Client: The target is a Cro/C1-type HTH DNA-binding domain-containing protein from Paenibacillus: MLKIKIKLKEAMKSRGITQMQLKEMSGVRQAAISELCRNDRVEVNLHMLEKISDALNISDISELLQFEEDKKDSL

My starting antibody Fv is: VH: EVQLVQSGAEVKKPGESLKISCKGSGYSFDLNYVGWVRQMPGKGLEWMGMIIPNTGDTRYSPSFQGQVTISADKSITTAYLQWSSLKASDTAMYYCARVIYYKESYTLDPWGQGTLVTVSS VL: DIVMTQTPLSSPVTLGQPASISCRSSQSLRFSEDNNKLSWLQQRPGQPPRLLIYKGSNRFSGVPDRFSGSGAGTDFTLKISRVEAEDVGVYYCMQDLREPYTFGGGTKVEIK

The two are predicted to dock like this:
């Protein structure tokens, strides 16, 4: 079964941007950024994703939201 | 004081290689994109691409992809624009600029003084 | 690519009179209600460009208040309320909504 994964950690790493820097750039709370990086959320605010995408210069949402296969299903 | 200082004017022949430089100072060089902009004689501005020196993440305008190489050396706070084989149509003024996310907008400020490249036989 | 179209190409103006420069984009530049991804740049003769206006209407630090930006979506205007000799040059709009960043063709402001 495919799961939707938030690739924020990867997008930040490729740019060399820390969670604190993204907080200051985007105005999104650092706790929310941390939760998105860990995929600890089931619900996400679209406005939050828009602010993050703008700050990271992302124009293709597939950089942030991707389907990934659940490892348990692949057995 | 934030400054970008570019290498001097170049006079070249078609087919020669060239690497021009842009040295940044007064800011966190490796944490901000350095952009390159072409201005052909008597023409407007064209965004060529940019690089974030910290990771080397490089982005090109489709019009310039494969035509030039953008690179950086963060140890000497310098970005580069490079041609492997110049053409007469590469004759232009080339600017570097700091590309920064400022108050929810990507802005180009400051700009370097420009490097005039003349390619003629 | 987002196409940026400026009018007029040339704006000869009498000193002390207003100038108005138009920029139109092929797509809406509105990211949010208060954030249109449009900048205005000034290039004086023999100099690099400099930032005047960002987000459609915000003056950058050190820019005189005779420069104002307005508009939203696809239609933007730069106004100089009273043109001074130092305002001679070429003015460009630029969009930062989407790569590749693109510029208008430029508007030359000159004293007649």
């Amino acid at each position: 079964m495919l799961k939707i994964k938030i690739k924020l950690k990867e997008a930040m790493k490729s740019r060399g941007i820390t969670q604190m820097q993204l907080k200051e750039m985007s105005g999104v709370r650092q706790a929310a950024i941390s939760e998105l990086c860990r995929n600890d959320r089931v619900e996400v605010n679209l406005h939050m994703l828009e602010k993050i995408s703008d700050a990271l210069n992302i124009s293709d949402i597939s950089e942030l939201l991707q389907f990934e296969e659940d490892k348990k299903d692949s057995l | 004081e934030v400054q970008l200082v570019q290498s001097g004017a170049e006079v070249k022949k078609p087919g020669e290689s060239l690497k021009i430089s842009c040295k940044g100072s007064g800011y966190s060089f490796d944490l901000n994109y350095v952009g390159w902009v072409r201005q052909m004689p008597g023409k407007g501005l064209e965004w060529m691409g940019m690089i974030i020196p910290n990771t080397g993440d490089t982005r090109y305008s489709p019009s310039f992809q494969g035509q030039v190489t953008i690179s950086a050396d963060k140890s000497i706070t310098t970005a580069y624009l490079q041609w492997s084989s110049l053409k007469a149509s590469d004759t232009a003024m080339y600017y570097c600029a700091r590309v920064i996310y400022y108050k929810e907008s990507y802005t180009l400020d400051p700009w370097g003084q420009g490097t005039l490249v003349t390619v003629s036989s | 690519d987002i196409v940026m179209t400026q009018t007029p190409l040339s704006s000869p103006v009498t000193l002390g009179q207003p100038a108005s420069i138009s920029c139109r984009s092929s797509q809406s530049l509105r990211f949010s209600e208060d954030n249109n991804k449009l900048s205005w740049l000034q290039q004086r003769p023999g100099q690099p460009p400099r930032l005047l206006i960002y987000k459609g209407s915000n003056r950058f630090s050190g820019v005189p208040d005779r420069f104002s930006g307005s508009g939203a979506g696809t239609d933007f205007t730069l106004k100089i309320s009273r043109v001074e000799a130092e305002d001679v040059g070429v003015y460009y709009c630029m969009q930062d909504l989407r790569e590749p960043y693109t510029f208008g063709g430029g508007t030359k402001v000159e004293i007649k």

Consultant: All the structures and binding outcomes we discuss are computed predictions, and none has been measured.

Client: The first trial is H:R59H in CDR-H2, numbering sequentially along the heavy (H:) and light (L:) chains. Would this variant outcompete the start for the target?

Consultant: The start has no reliable pose, so the partners of H:Arg59 are unknown. No, the variant is predicted to lose. Its own pose is uncertain too, so I can only guess that arginine's reach or charge matters.

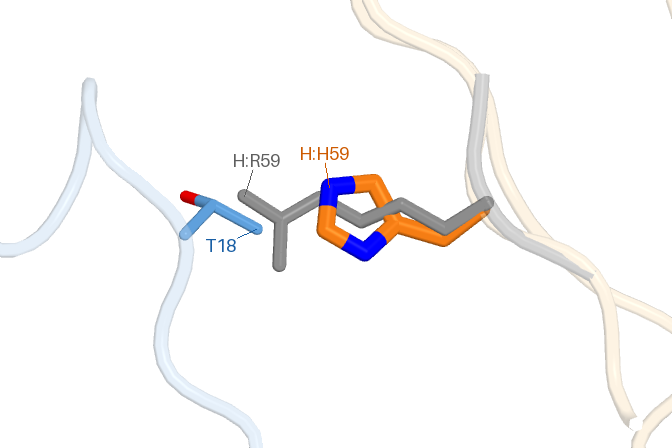
H:R59H near target Thr18, with the old binder laid onto the new pose, the old side chain gray, the new one orange and target residues blue. In every panel, a dashed line is a polar contact in that particular model; a bond that most other predictions lack is treated as absent in the text.

Client: Suppose someone swaps in H:T55Y + H:E104K, in CDR-H2 and CDR-H3. Would that be an upgrade?

Consultant: Neither original residue has contacts I can trust. No, it is a predicted downgrade. One edit adds bulk and the other reverses a charge, but the pose remains unsettled and their effects cannot be separated.

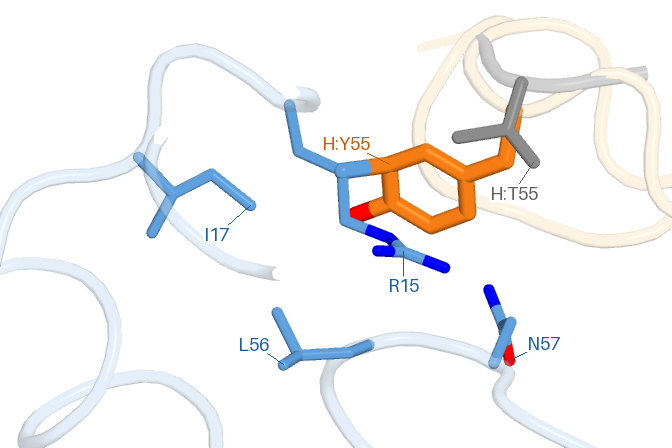
H:T55Y with target Arg15, Ile17, Leu56 and Asn57, the old binder overlaid on the new pose.

Client: Can you tell me whether H:Y106T in CDR-H3 improves or worsens binding?

Consultant: What H:Tyr106 touches is also unclear. The edit worsens predicted binding. No dependable pose emerges, though a small threonine may cover less surface than an aromatic ring.

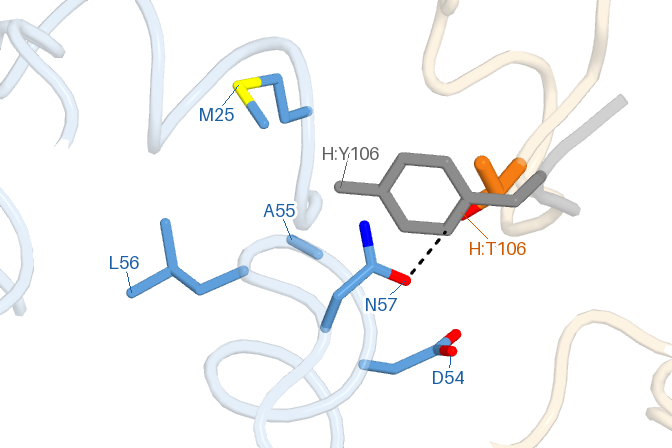
H:Y106T with target Met25, Asp54, Ala55, Leu56 and Asn57.

Client: Would H:R59Y be considered an affinity-maturing edit?

Consultant: This replaces the same unplaced CDR-H2 arginine. No, it erodes predicted affinity, again without a clear pose. Both histidine and tyrosine fall short, which suggests that a ring is a poor substitute for a flexible, positive side chain here.

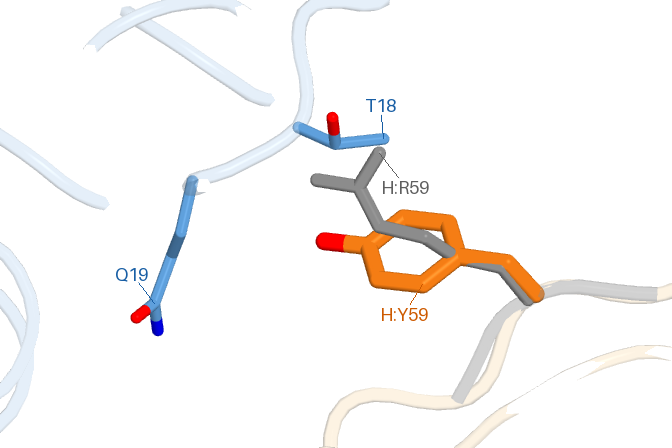
H:R59Y with target Thr18 and Gln19, the old binder overlaid on the new pose.

Client: Would ordering L:F31Y in CDR-L1 give me a better binder?

Consultant: I cannot assign partners to L:Phe31 in the start. No, expect a worse binder. Tyrosine adds only a hydroxyl, and there are no reliable contacts to explain the loss. The start remains the parent sequence, the one each new edit is made on.

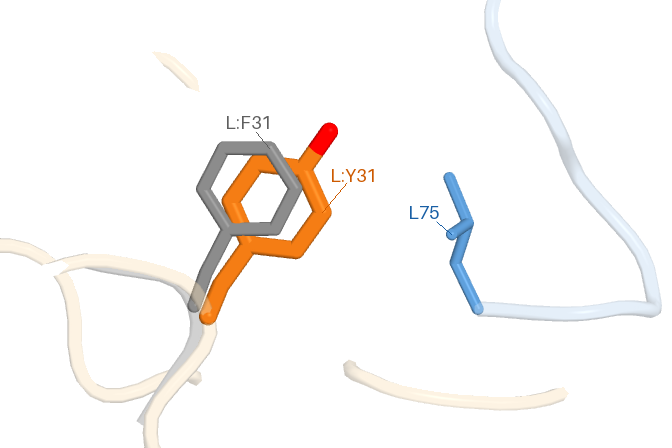
L:F31Y with target Leu75, the old binder overlaid on the new pose.

Client: Is H:Y106W expected to keep, gain or lose binding?

Consultant: This is the CDR-H3 tyrosine with uncertain contacts again. The variant is predicted to gain binding, and it becomes the parent sequence. A credible pose appears, in which H:Trp106 hydrogen-bonds to the backbone of target Asp54 and rests against target Asn57. A broad ring that also donates a hydrogen bond may help seat the loop.

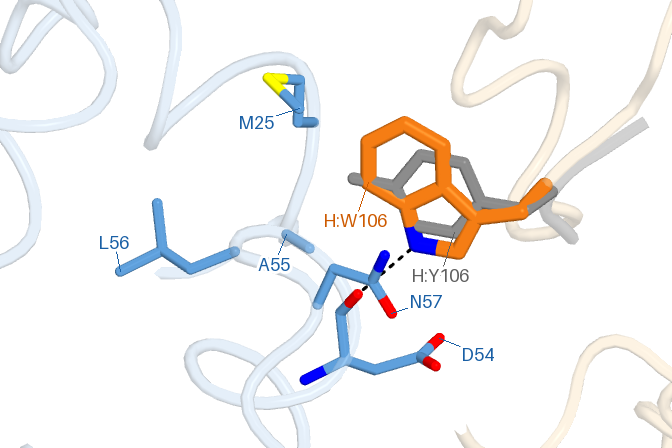
H:Y106W with target Met25, Asp54, Ala55, Leu56 and Asn57.

Client: Would L:K37N + L:Y101Q outcompete the parent sequence?

Consultant: L:Lys37 in CDR-L1 forms a salt bridge with target Asp54, and L:Tyr101 in CDR-L3 hydrogen-bonds to target Asn57. No, the variant is predicted to lose by a wide margin, and its pose becomes unreliable. Shorter, neutral amides probably fail to preserve these links, though either edit could account for most of the damage.

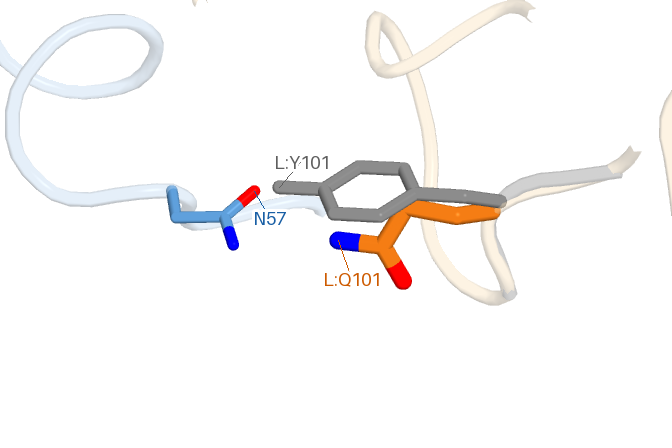
L:Y101Q with target Asn57, the variant overlaid on the earlier design's pose.

Client: Suppose someone swaps in H:I52D. Is that an upgrade?

Consultant: H:Ile52 in CDR-H2 lies against target Arg15. No, it is a large predicted downgrade, with no trustworthy pose left. An acid beside arginine may sound attractive, but arginine also offers a hydrocarbon stem and a flat face for packing. Aspartate probably gives up that packing and is costly to bury.

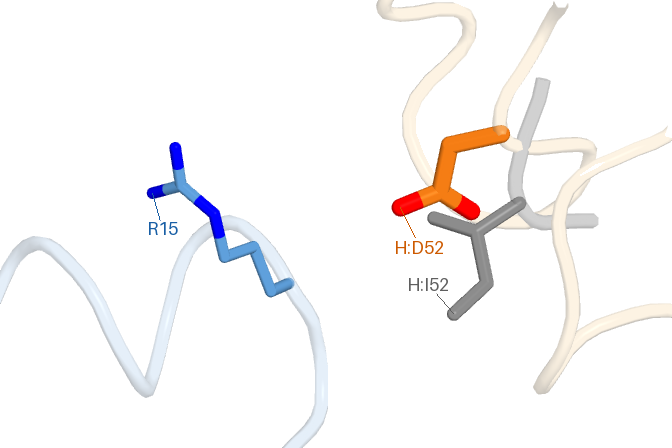
H:I52D with target Arg15.

Client: Does H:D57F improve or worsen binding?

Consultant: H:Asp57, also in CDR-H2, only grazes target Ser14 and Arg15. The edit greatly improves predicted binding and joins the parent sequence. H:Phe57 packs against both residues. As at H:52, I infer that this patch prefers a nonpolar surface to an opposite charge.

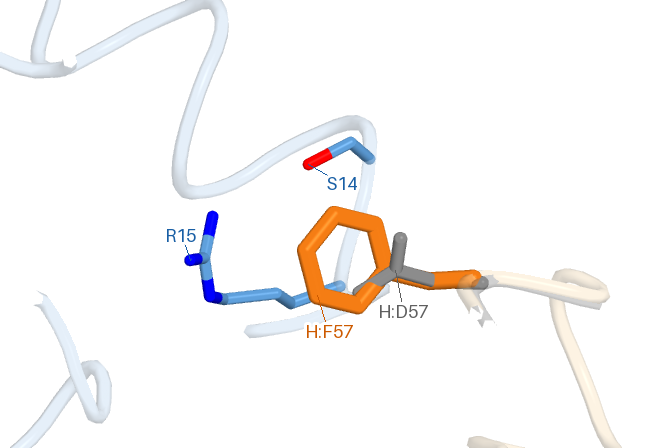
H:D57F with target Ser14 and Arg15.

Client: Would H:L31N + L:E99T count as affinity-maturing?

Consultant: H:Leu31 in CDR-H1 just brushes target Gln21, and L:Glu99 in CDR-L3 has little contact with target Asn57 and Ser59. Yes, the pair matures predicted affinity, and both edits carry forward. H:Asn31 sits against target Ile17 and Met25, while the backbone of L:Thr99 hydrogen-bonds to target Ser59. H:Arg59 also gains a hydrogen bond to target Asn57. The loops may fit more closely, but neither edit can take the credit alone.

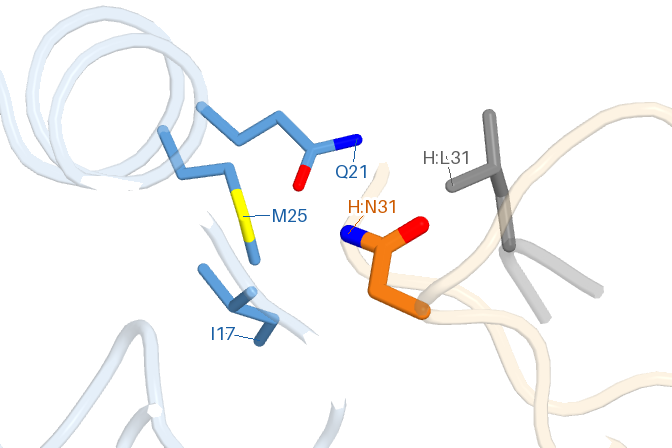
H:L31N with target Ile17, Gln21 and Met25.

Client: Would ordering H:D30F give me a better binder than I have now?

Consultant: H:Asp30 in CDR-H1 hardly reaches target Gln21. No, expect an equivalent binder, so the parent sequence stays. H:Phe30 finds no lasting contact, and a ring presumably adds little without a surface to lie on.

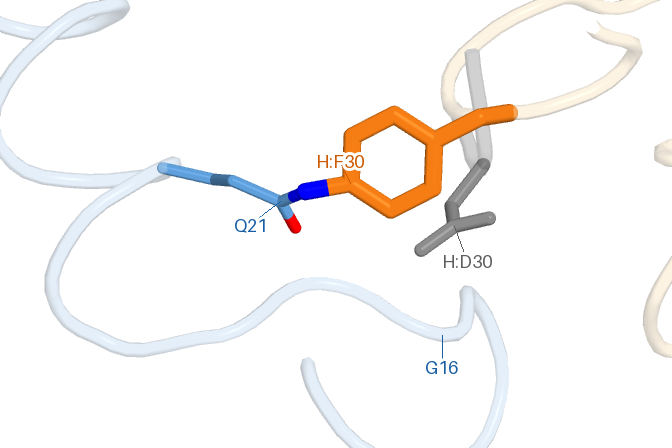
H:D30F with target Gly16 and Gln21.

Client: Should I expect the reversal H:W106Y to keep, gain or lose binding?

Consultant: H:Trp106 bonds to the backbone of target Asp54 and leans on target Asn57. The variant is predicted to keep about the same binding, so the parent sequence retains tryptophan. H:Tyr106 bonds to the backbone of target Ala55 and packs against that residue and Asn57, while L:Thr99 loses its bond to target Ser59. Tryptophan's earlier advantage seems to depend on the surrounding sequence, since either ring now serves.

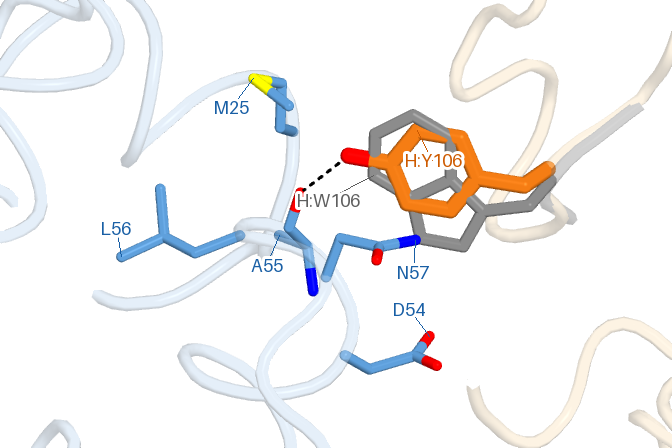
H:W106Y with target Met25, Asp54, Ala55, Leu56 and Asn57.

Client: Would H:F57D + L:T99H outcompete the parent sequence?

Consultant: H:Phe57 covers target Ser14 and Arg15, and L:Thr99 has its backbone bond to target Ser59. No, the variant is predicted to lose. H:Asp57 holds no stable contact, nearby H:Thr55 stops packing against target Arg15, and L:His99 hydrogen-bonds to target Asn57 instead of Ser59. Given the result for H:D57F alone, the missing phenyl ring is the likelier cause, though histidine's share is unknown.

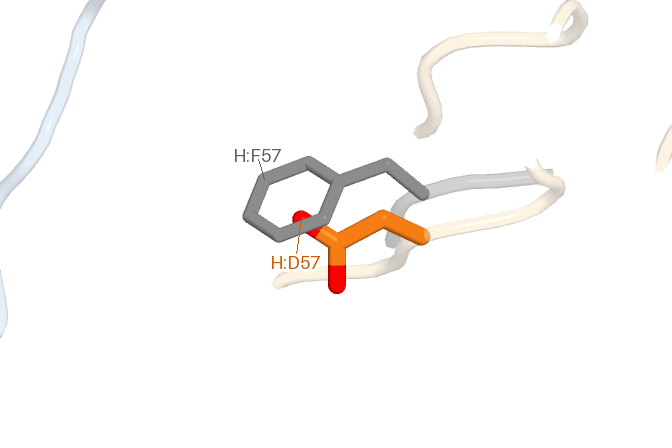
H:F57D, the old binder overlaid on the new pose, with no target residue near enough to draw.

Client: Suppose someone swaps in H:D30P. Would that be an upgrade?

Consultant: H:Asp30 has only its glancing contact with target Gln21. No, the prediction is more of a wash, and the edit is not kept. H:Pro30 makes no consistent contact either. With an acid, an aromatic and proline faring alike, this position looks peripheral.

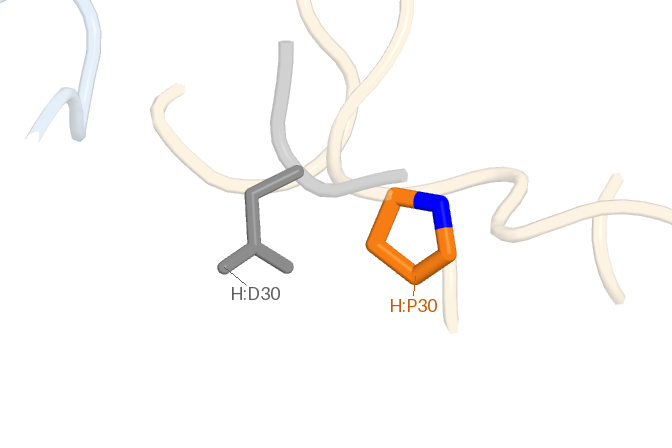
H:D30P, the old binder overlaid on the new pose, with no target residue near enough to draw.

Client: Can you tell me whether L:T99N improves or worsens binding?

Consultant: L:Thr99 holds target Ser59 through its own backbone. The edit does neither; it looks neutral in the prediction, so threonine stays. L:Asn99 keeps that bond and adds hydrogen bonds to target Asn57 and Ser59. These may merely replace bonds to water, leaving no net gain.

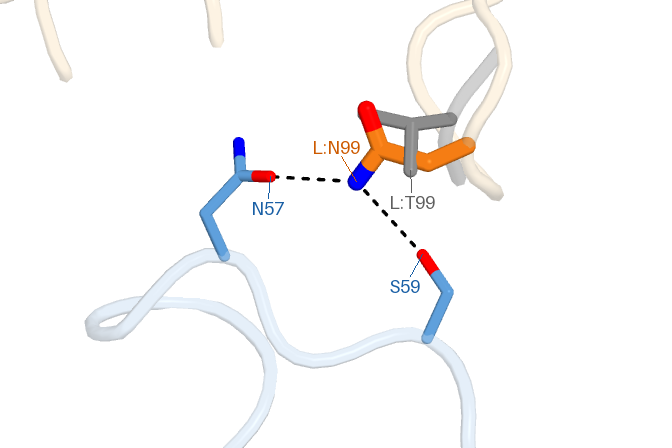
L:T99N with target Asn57 and Ser59.

Client: Which design ranks best overall?

Consultant: The one carrying H:L31N + H:D57F + H:Y106W + L:E99T. It has a confidently modelled interface and is predicted to bind far better than the start. Its sequence is: VH: EVQLVQSGAEVKKPGESLKISCKGSGYSFDNNYVGWVRQMPGKGLEWMGMIIPNTGFTRYSPSFQGQVTISADKSITTAYLQWSSLKASDTAMYYCARVIYYKESWTLDPWGQGTLVTVSS VL: DIVMTQTPLSSPVTLGQPASISCRSSQSLRFSEDNNKLSWLQQRPGQPPRLLIYKGSNRFSGVPDRFSGSGAGTDFTLKISRVEAEDVGVYYCMQDLRTPYTFGGGTKVEIK

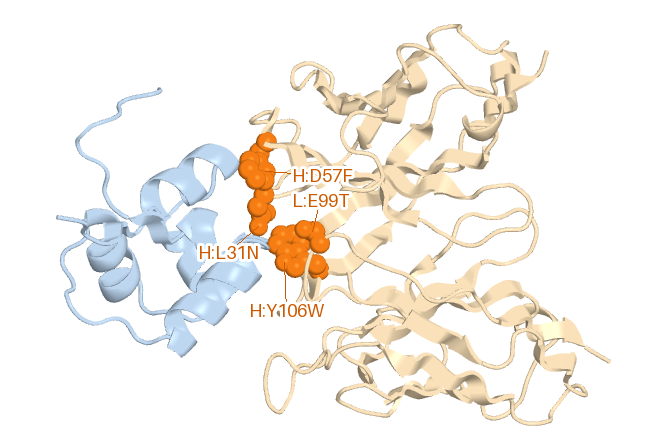
The whole final complex, with the target pale blue, the binder pale orange and side chains that differ from the start as orange spheres.

Client: What does this target want from a binder?

Consultant: Around target Ser14 and Arg15, the predictions favor packing from CDR-H2: aliphatic H:Ile52, aromatic H:Phe57 and small, polar H:Thr55, which also bonds to the backbone of target Ser14.

Around target Asp54 and Asn57, they favor aromatic rings and well-placed polar groups. H:106 suits a ring that can donate a hydrogen bond, either tryptophan or, in the final setting, tyrosine. H:Tyr101, which no trial varies, bonds to target Asp54 and packs against it, Met25 and Ala55. L:Phe31 lies on target Glu50 and Asp54, and L:Tyr101 bonds to target Asn57.

Long, positive side chains meet the target's acids. L:Lys37 pairs with target Asp54, and H:Arg59 pairs with target Glu63 and bonds to Asn57, despite sitting near the like charge of target Arg15. Compact, neutral polar residues at H:31 and L:99 are favored as a pair.

The predictions argue against aspartate at H:52 or H:57, histidine or tyrosine at H:59, threonine at H:106 and tyrosine at L:31. They also disfavor H:T55Y + H:E104K and, strongly, L:K37N + L:Y101Q. They show no reward for bulk at H:30 or extra hydrogen bonds at L:99, and favor placing nonpolar surface where the target can pack against it.